The binder covers a surface of nonpolar and charged side chains, drawn from several loops, neighbouring strands and one helix of a Halobacteria protein in the polyketide cyclase / dehydrase and lipid transport family. It is a 70-residue minibinder that meets the target with two helices. All structures and binding effects here are computed, not measured.

Target sequence: MREASATRFVRATTRGVDRVLSPAALVEYEGSFEPRETVELEDGTRVIAGASGLEMGLLFEELENGYRYEQEGEAGPFERMETTITYEPENEGTRVRMVSSVTLGLFPRRLTDRIAAWKREAELERTLDAIEDTLA

Starting design and first lead: SPLDELEEALIKAAERLLILMAFVKADMEKPGIVNKKDYGKVMRILKAVYRFYLRMIREVRRRKRRKGEN

Folding the sequences together gives this model.
């Protein structure tokens, strides 16, 4: 298992950041899949995400100051993926933090999990870029 | 059988690897991407790992034929 992380200071209030975050928006911001359907669950939200001929589910749980979400099953590019996005006030703006744990589970594991984490970090940076751009 | 289970696991791994390669290739082709050399290097590595998995699948199938398993 490998961890990818990214952080960004944005010139907006935490309320402003919260308004541009939603399960479907997060899928869109990451830039690898398109959100196709959102299903409200008792304990959270499932987003059906698609790219080309692939479909996967992402399970989102709302936090006080962000979201936790994970890949549902094995239909995606990872064996397992879990991500947390959080935000909190910092100076005259907001600090947004993303942390993701990924497993590819392929021999040689050290090499392939490192590549998976590299790919995931790019997705986290795109997400932060999109949030910042939306709030600009 | 143990050989059937191993074959299935290897095939699933190869499929997941193909999916990852497709996404890495898509990122490589995005406008404004920097460090295209890094993407090319990653793709070469992923292709080598994929070929390794295909060889392992062929070897498992060969062993199944020797034992009379399907």
């Amino acid at each position: 298992m490998r961890e990818a992380s990214a952080t960004r200071f944005v010139r907006a209030t935490t309320r402003g950041v919260d308004r541009v975050l939603s399960p479907a928006a997060l899928v869109e911001y990451e830039g690898s899949f398109e959100p196709r359907e959102t299903v409200e669950l008792e304990d959270g939200t499932r987003v059906i995400a698609g790219a080309s001929g692939l479909e996967m589910g992402l399970l989102f749980e709302e936090l006080e100051n962000g979201y936790r979400y994970e890949q549902e099953g094995e239909a995606g590019p990872f064996e397992r993926m879990e991500t947390t996005i959080t935000y909190e006030p910092e100076n005259e703006g907001t600090r947004v933090r993303m942390v993701s744990s990924v497993t590819l589970g392929l021999f040689p594991r050290r090499l392939t999990d490192r590549i998976a984490a590299w790919k995931r970090e790019a997705e986290l940076e795109r997400t932060l870029d999109a949030i910042e751009d939306t709030l600009a | 059988s143990p050989l059937d289970e191993l074959e299935e696991a290897l095939i699933k791994a190869a499929e997941r690897l193909l999916i990852l390669m497709a996404f890495v290739k898509a990122d490589m082709e995005k406008p404004g991407i920097v460090n295209k050399k890094d993407y090319g290097k990653v793709m070469r590595i992923l292709k080598a790992v994929y070929r390794f998995y295909l060889r392992m699948i062929r070897e498992v199938r060969r062993r199944k034929r020797r034992k009379g398993e399907n």

## Variant 1: I45->E, F52->Y

On binder helix 2, I45 contacts target L111 and I115, and F52 contacts target F107. Together, the substitutions are predicted to leave binding about unchanged. E45 only grazes its neighbours, while Y52 keeps F107 and binder V49 gains target P108, possibly compensating. Neither substitution is kept.

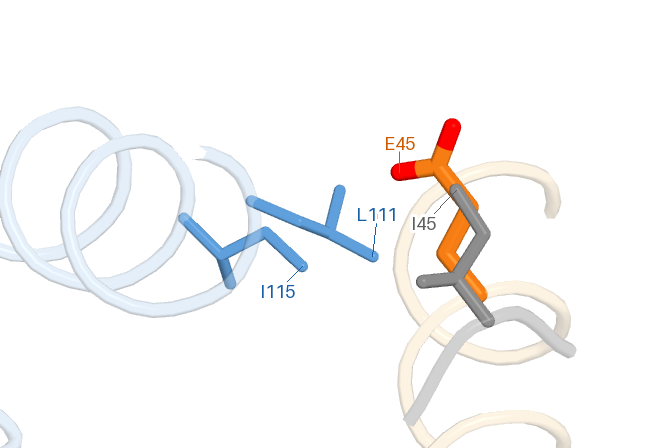
I45->E beside target L111 and I115, with the old side chain gray, the new one orange and target residues blue. Each close-up shows one of several predicted models, with close polar atoms joined by dashes; the text goes by what most predictions agree on, which may be fewer bonds.

## Variant 2: D27->Y

D27, on binder helix 1, forms salt bridges with target K119 and R126. Per the model, tyrosine probably impairs recognition severely. The variant cannot be placed reliably, but a bulky neutral ring presumably cannot replace those charge pairs. D27 stays.

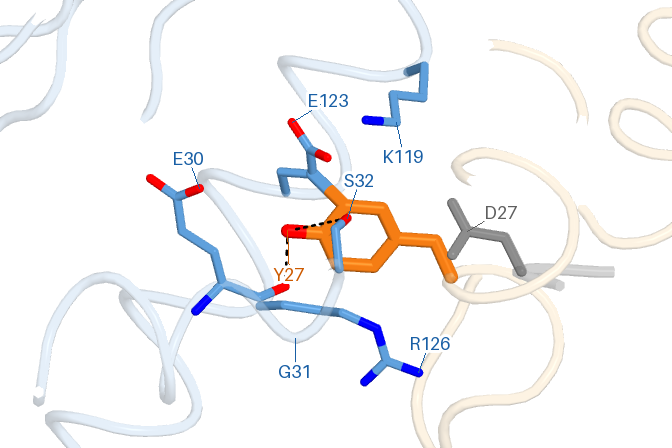
D27->Y with target residues including K119, E123 and R126.

## Variant 3: L20->M

L20, on binder helix 1, rests against target L104. Methionine is predicted to make a much tighter binder. M20 reaches target P77, F78 and K119 as well as L104, suggesting that its longer, flexible chain fills space that branched leucine cannot. This becomes the current lead.

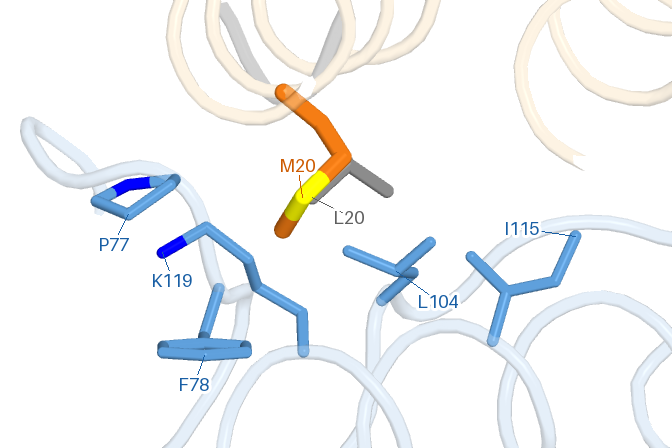
L20->M among target P77, F78, L104, I115 and K119.

## Variant 4: F23->Y

F23, on binder helix 1, nestles among target S32, F33, A51, L54 and P77. With tyrosine in place, the design is expected to bind worse. Y23 hydrogen-bonds to target E123 and gains F78 and K119, but leaves A51 and L54; binder R16, M20 and V24 also lose contacts. Accommodating the hydroxyl seems to displace the ring. F23 stays.

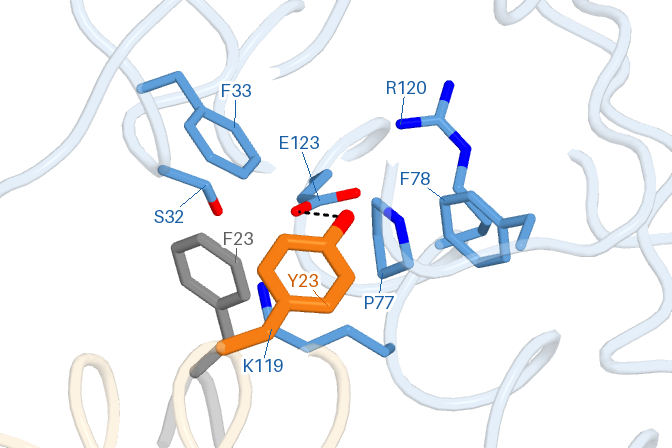
F23->Y with target residues including S32, F33, P77 and E123.

## Variant 5: A13->G, K30->L

A13, on binder helix 1, grazes target L106. K30, in the binder's loop, hydrogen-bonds to the target G31 backbone and lies against like-charged R126. The pair is computed to enhance affinity and joins the current lead. G13 remains marginal, L30 touches R126 without charge repulsion, and binder R16 gains a hydrogen bond to the target E74 backbone. This comparison cannot credit either substitution alone.

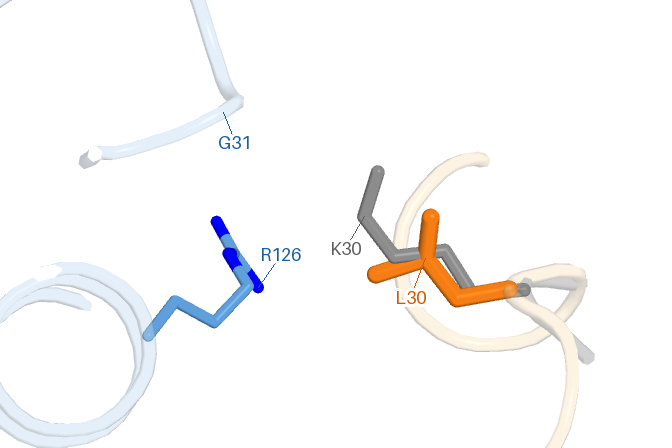
K30->L beside target G31 and R126.

## Variant 6: Y53->E

Y53, on binder helix 2, leans on target L106 and hydrogen-bonds to the F107 backbone. With glutamate, recognition is expected to deteriorate sharply. E53 hardly reaches either, and binder R16 loses its bond to the target E74 backbone. A short, charged side chain probably suits this nonpolar patch poorly. Y53 stays.

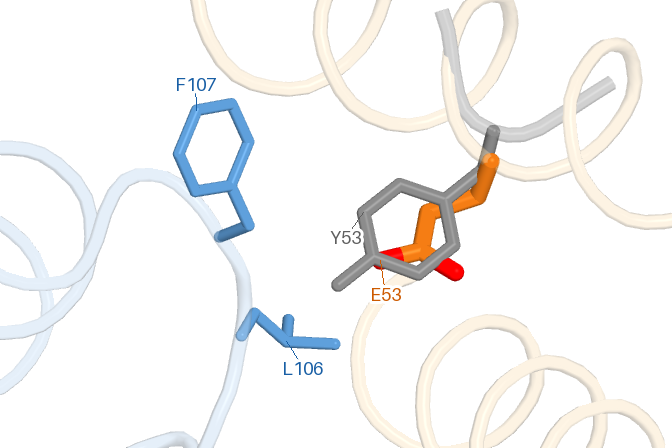
Y53->E beside target L106 and F107.

## Variant 7: D27->Q

In the current lead, D27 still pairs with target K119 and R126. Glutamine is predicted to weaken binding greatly. Q27 only brushes them and A122, while binder L30 loses target R126 and binder R16 its target E74 backbone bond. Since both neutral replacements fare badly, the negative charge probably matters. D27 stays.

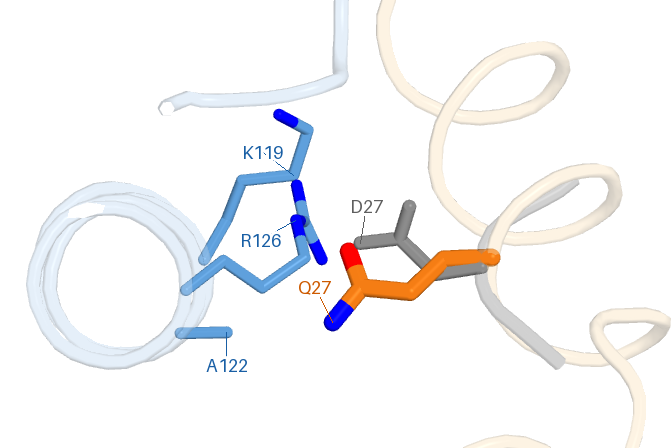
D27->Q near target K119, A122 and R126.

## Variant 8: Y53->R

Arginine replaces the binder tyrosine that engages target L106 and the F107 backbone. The model suggests that this impairs recognition. R53 makes little contact with either, and binder R16 again loses its target E74 backbone bond. Length alone apparently cannot replace the ring and hydroxyl. The lead is unchanged.

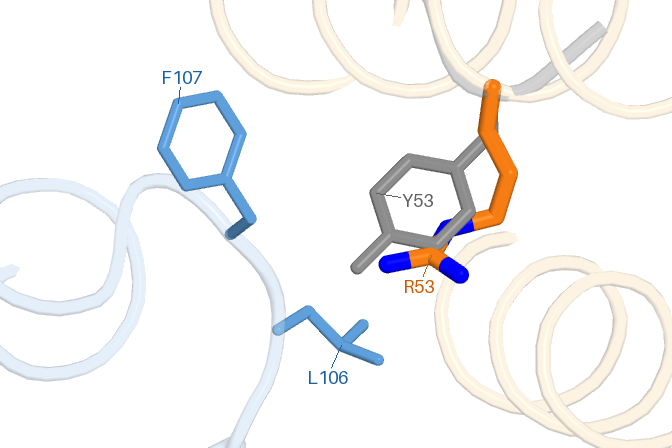
Y53->R beside target L106 and F107.

## Variant 9: N70->R

N70, the binder's last residue, has no lasting target contact. Arginine makes the modelled binding neither appreciably tighter nor looser. R70 also finds no steady partner, which likely explains the result. It is not kept.

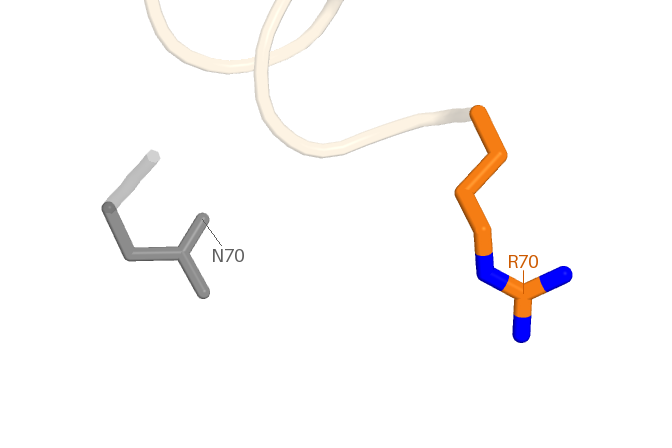
N70->R, with the old binder overlaid on the new pose and no target residue close enough to draw.

## Variant 10: R16->K, Y39->F

R16, on binder helix 1, forms a salt bridge with target E74, hydrogen-bonds to the E74 and L104 backbones, and lies against P77, F78, E79 and L104. Y39, on binder helix 2, contacts target W118. With both substitutions, the design is expected to bind far worse. K16 touches only target L106, whereas F39 keeps W118, now also touched by binder D38. Losing arginine's network is the likelier cause, though it is not isolated. Neither is kept.

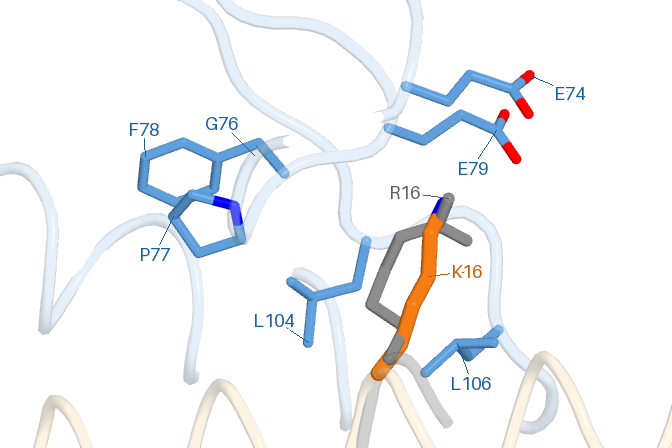
R16->K with target residues including E74, P77, L104 and L106.

## Variant 11: R16->E

This substitution reverses the charge of the binder arginine that spans target E74 and L104. It is computed to reduce affinity strongly. E16 touches only target L106, and binder I19 and Y53 lose target P77 and L106, respectively. Glutamate cannot donate arginine's hydrogen bonds and is probably repelled by target E74 and E79. R16 stays.

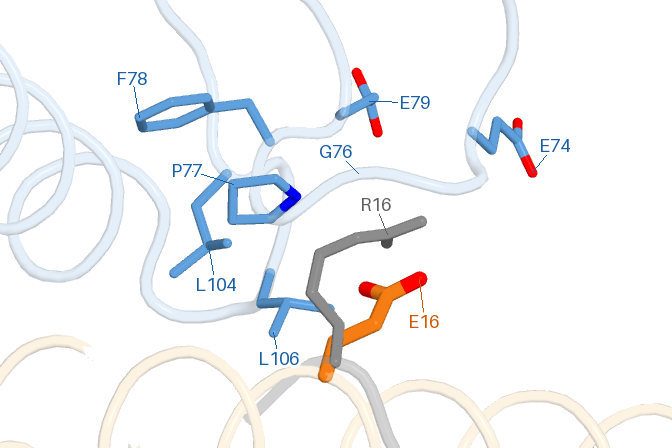
R16->E with target residues including E74, E79, L104 and L106.

## Variant 12: Y39->M

Binder Y39 sits against target W118. With methionine there, recognition is predicted to deteriorate. M39 still touches W118, and binder Y53 and M56 gain packing with target F107, so the contacts do not explain the decline. A ring may simply fit tryptophan better. Y39 stays.

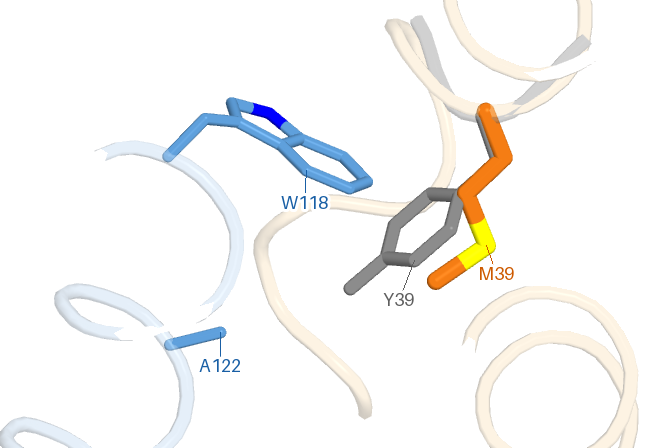
Y39->M near target W118 and A122.

## Variant 13: L30->K, G40->E, I45->E

Binder L30 touches target R126; on binder helix 2, G40 has no steady partner and I45 contacts target L111 and I115. The combination is predicted to strengthen binding and becomes the current lead. K30 regains the target G31 backbone bond, again beside R126, and E40 makes no lasting contact. E45 keeps L111 and forms a salt bridge with target R114. That bridge may help, but its effect is not isolated, and I45->E brings neither bridge nor gain in variant 1.

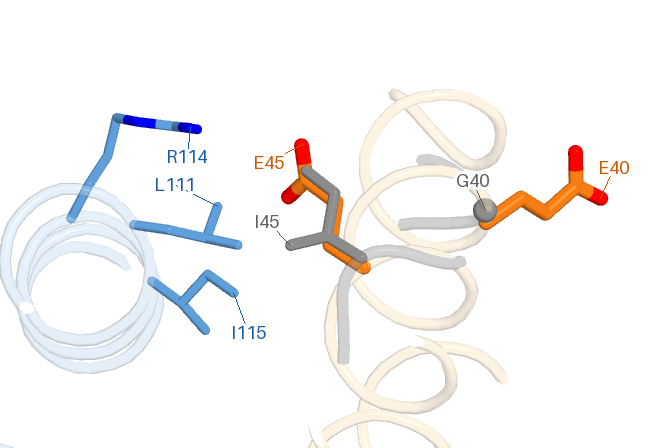
I45->E and G40->E with target L111, R114 and I115.

## Variant 14: F23->K, Y53->K

Binder F23 occupies the patch around target F33, L54 and P77, and binder Y53 lies on target L106 and F107. Per the model, the lysines probably impair recognition severely. No reliable bound arrangement emerges. Placing charges on two largely nonpolar patches is a plausible cause, though their shares are unknown. Neither is kept.

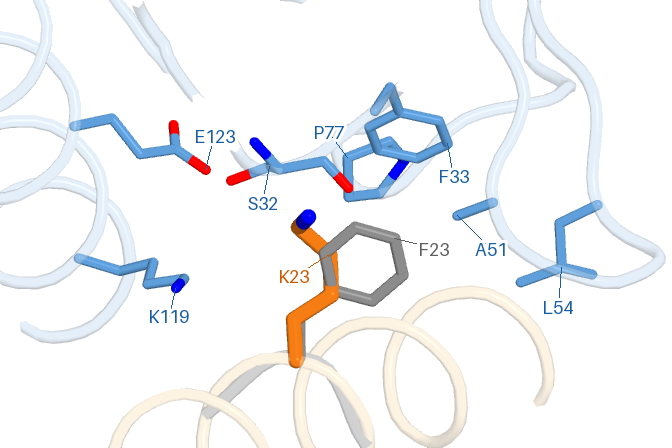
F23->K with target residues including F33, A51, L54 and P77.

## Variant 15: K30->L

Binder K30 bonds to the target G31 backbone beside R126. Leucine leaves predicted binding about as tight as in the current lead. L30 keeps the R126 contact, and binder M20 regains target L104. Losing a hydrogen bond may offset relieving the repulsion, which cautions against crediting leucine alone for variant 5. K30 stays.

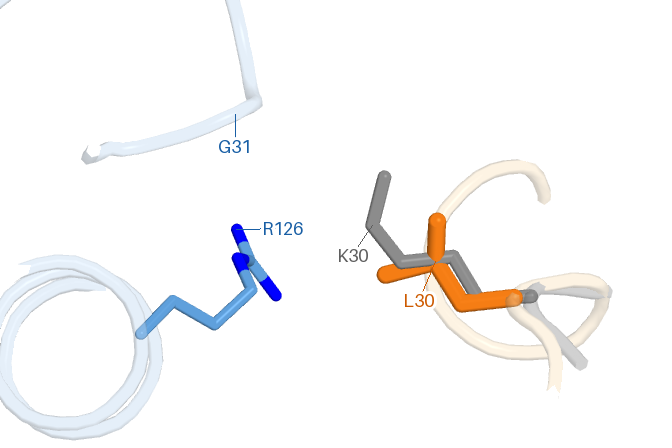
K30->L next to target G31 and R126.

## Variant 16: L17->Y, I19->H, K30->Y

On binder helix 1, L17 contacts target L106, and I19 target L54 and P77; binder K30 meets target G31 and R126. With all three replaced, the design is expected to bind far worse. Its position on the target is too uncertain to assign contacts. Bulkier, more polar rings at 17 and 19 may disturb packing, but no substitution is isolated. None is kept.

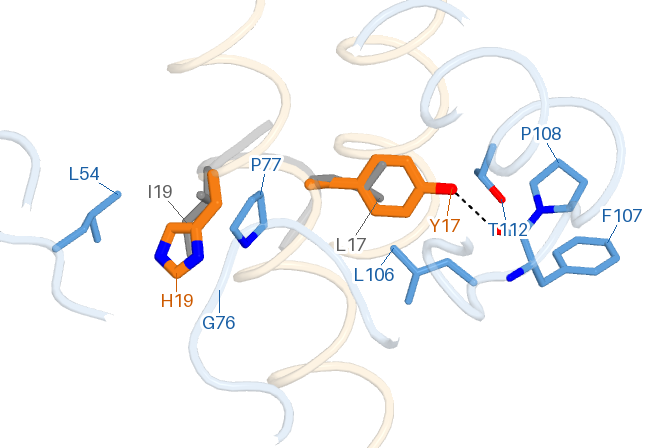
I19->H and L17->Y with target residues including L54, P77 and L106.

## Final design and target preferences

The best design is variant 13, which carries A13->G, L20->M, G40->E and I45->E and is predicted to bind far better than the start.

Final sequence: SPLDELEEALIKGAERLLIMMAFVKADMEKPGIVNKKDYEKVMRELKAVYRFYLRMIREVRRRKRRKGEN

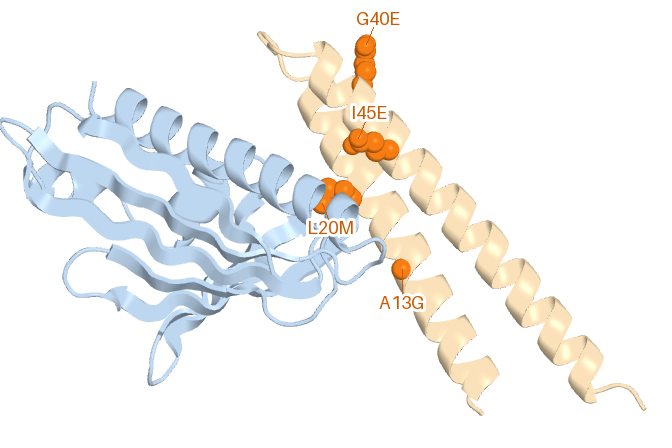
The final complex, with the target pale blue, the binder pale orange and side chains that differ from the start as orange spheres.

On binder helix 1, the predictions favor nonpolar packing between two charged anchors: arginine at 16, for target E74 and the L104 backbone, and aspartate at 27, for target K119 and R126. Between them, methionine at 20 gives the clearest single gain, and position 23 prefers phenylalanine to tyrosine. Binder L17 and I19 add packing, though neither is tested alone.

On binder helix 2, they favor tyrosine at 53, against target L106 and F107, and tyrosine over methionine at 39, against target W118. Glutamate at 45, near target R114, may help. Binder position 30 accepts lysine or leucine, and 70 asparagine or arginine. The changes to avoid are replacing binder R16, removing the charge at 27, and putting charged side chains at 53 or, less certainly, 23.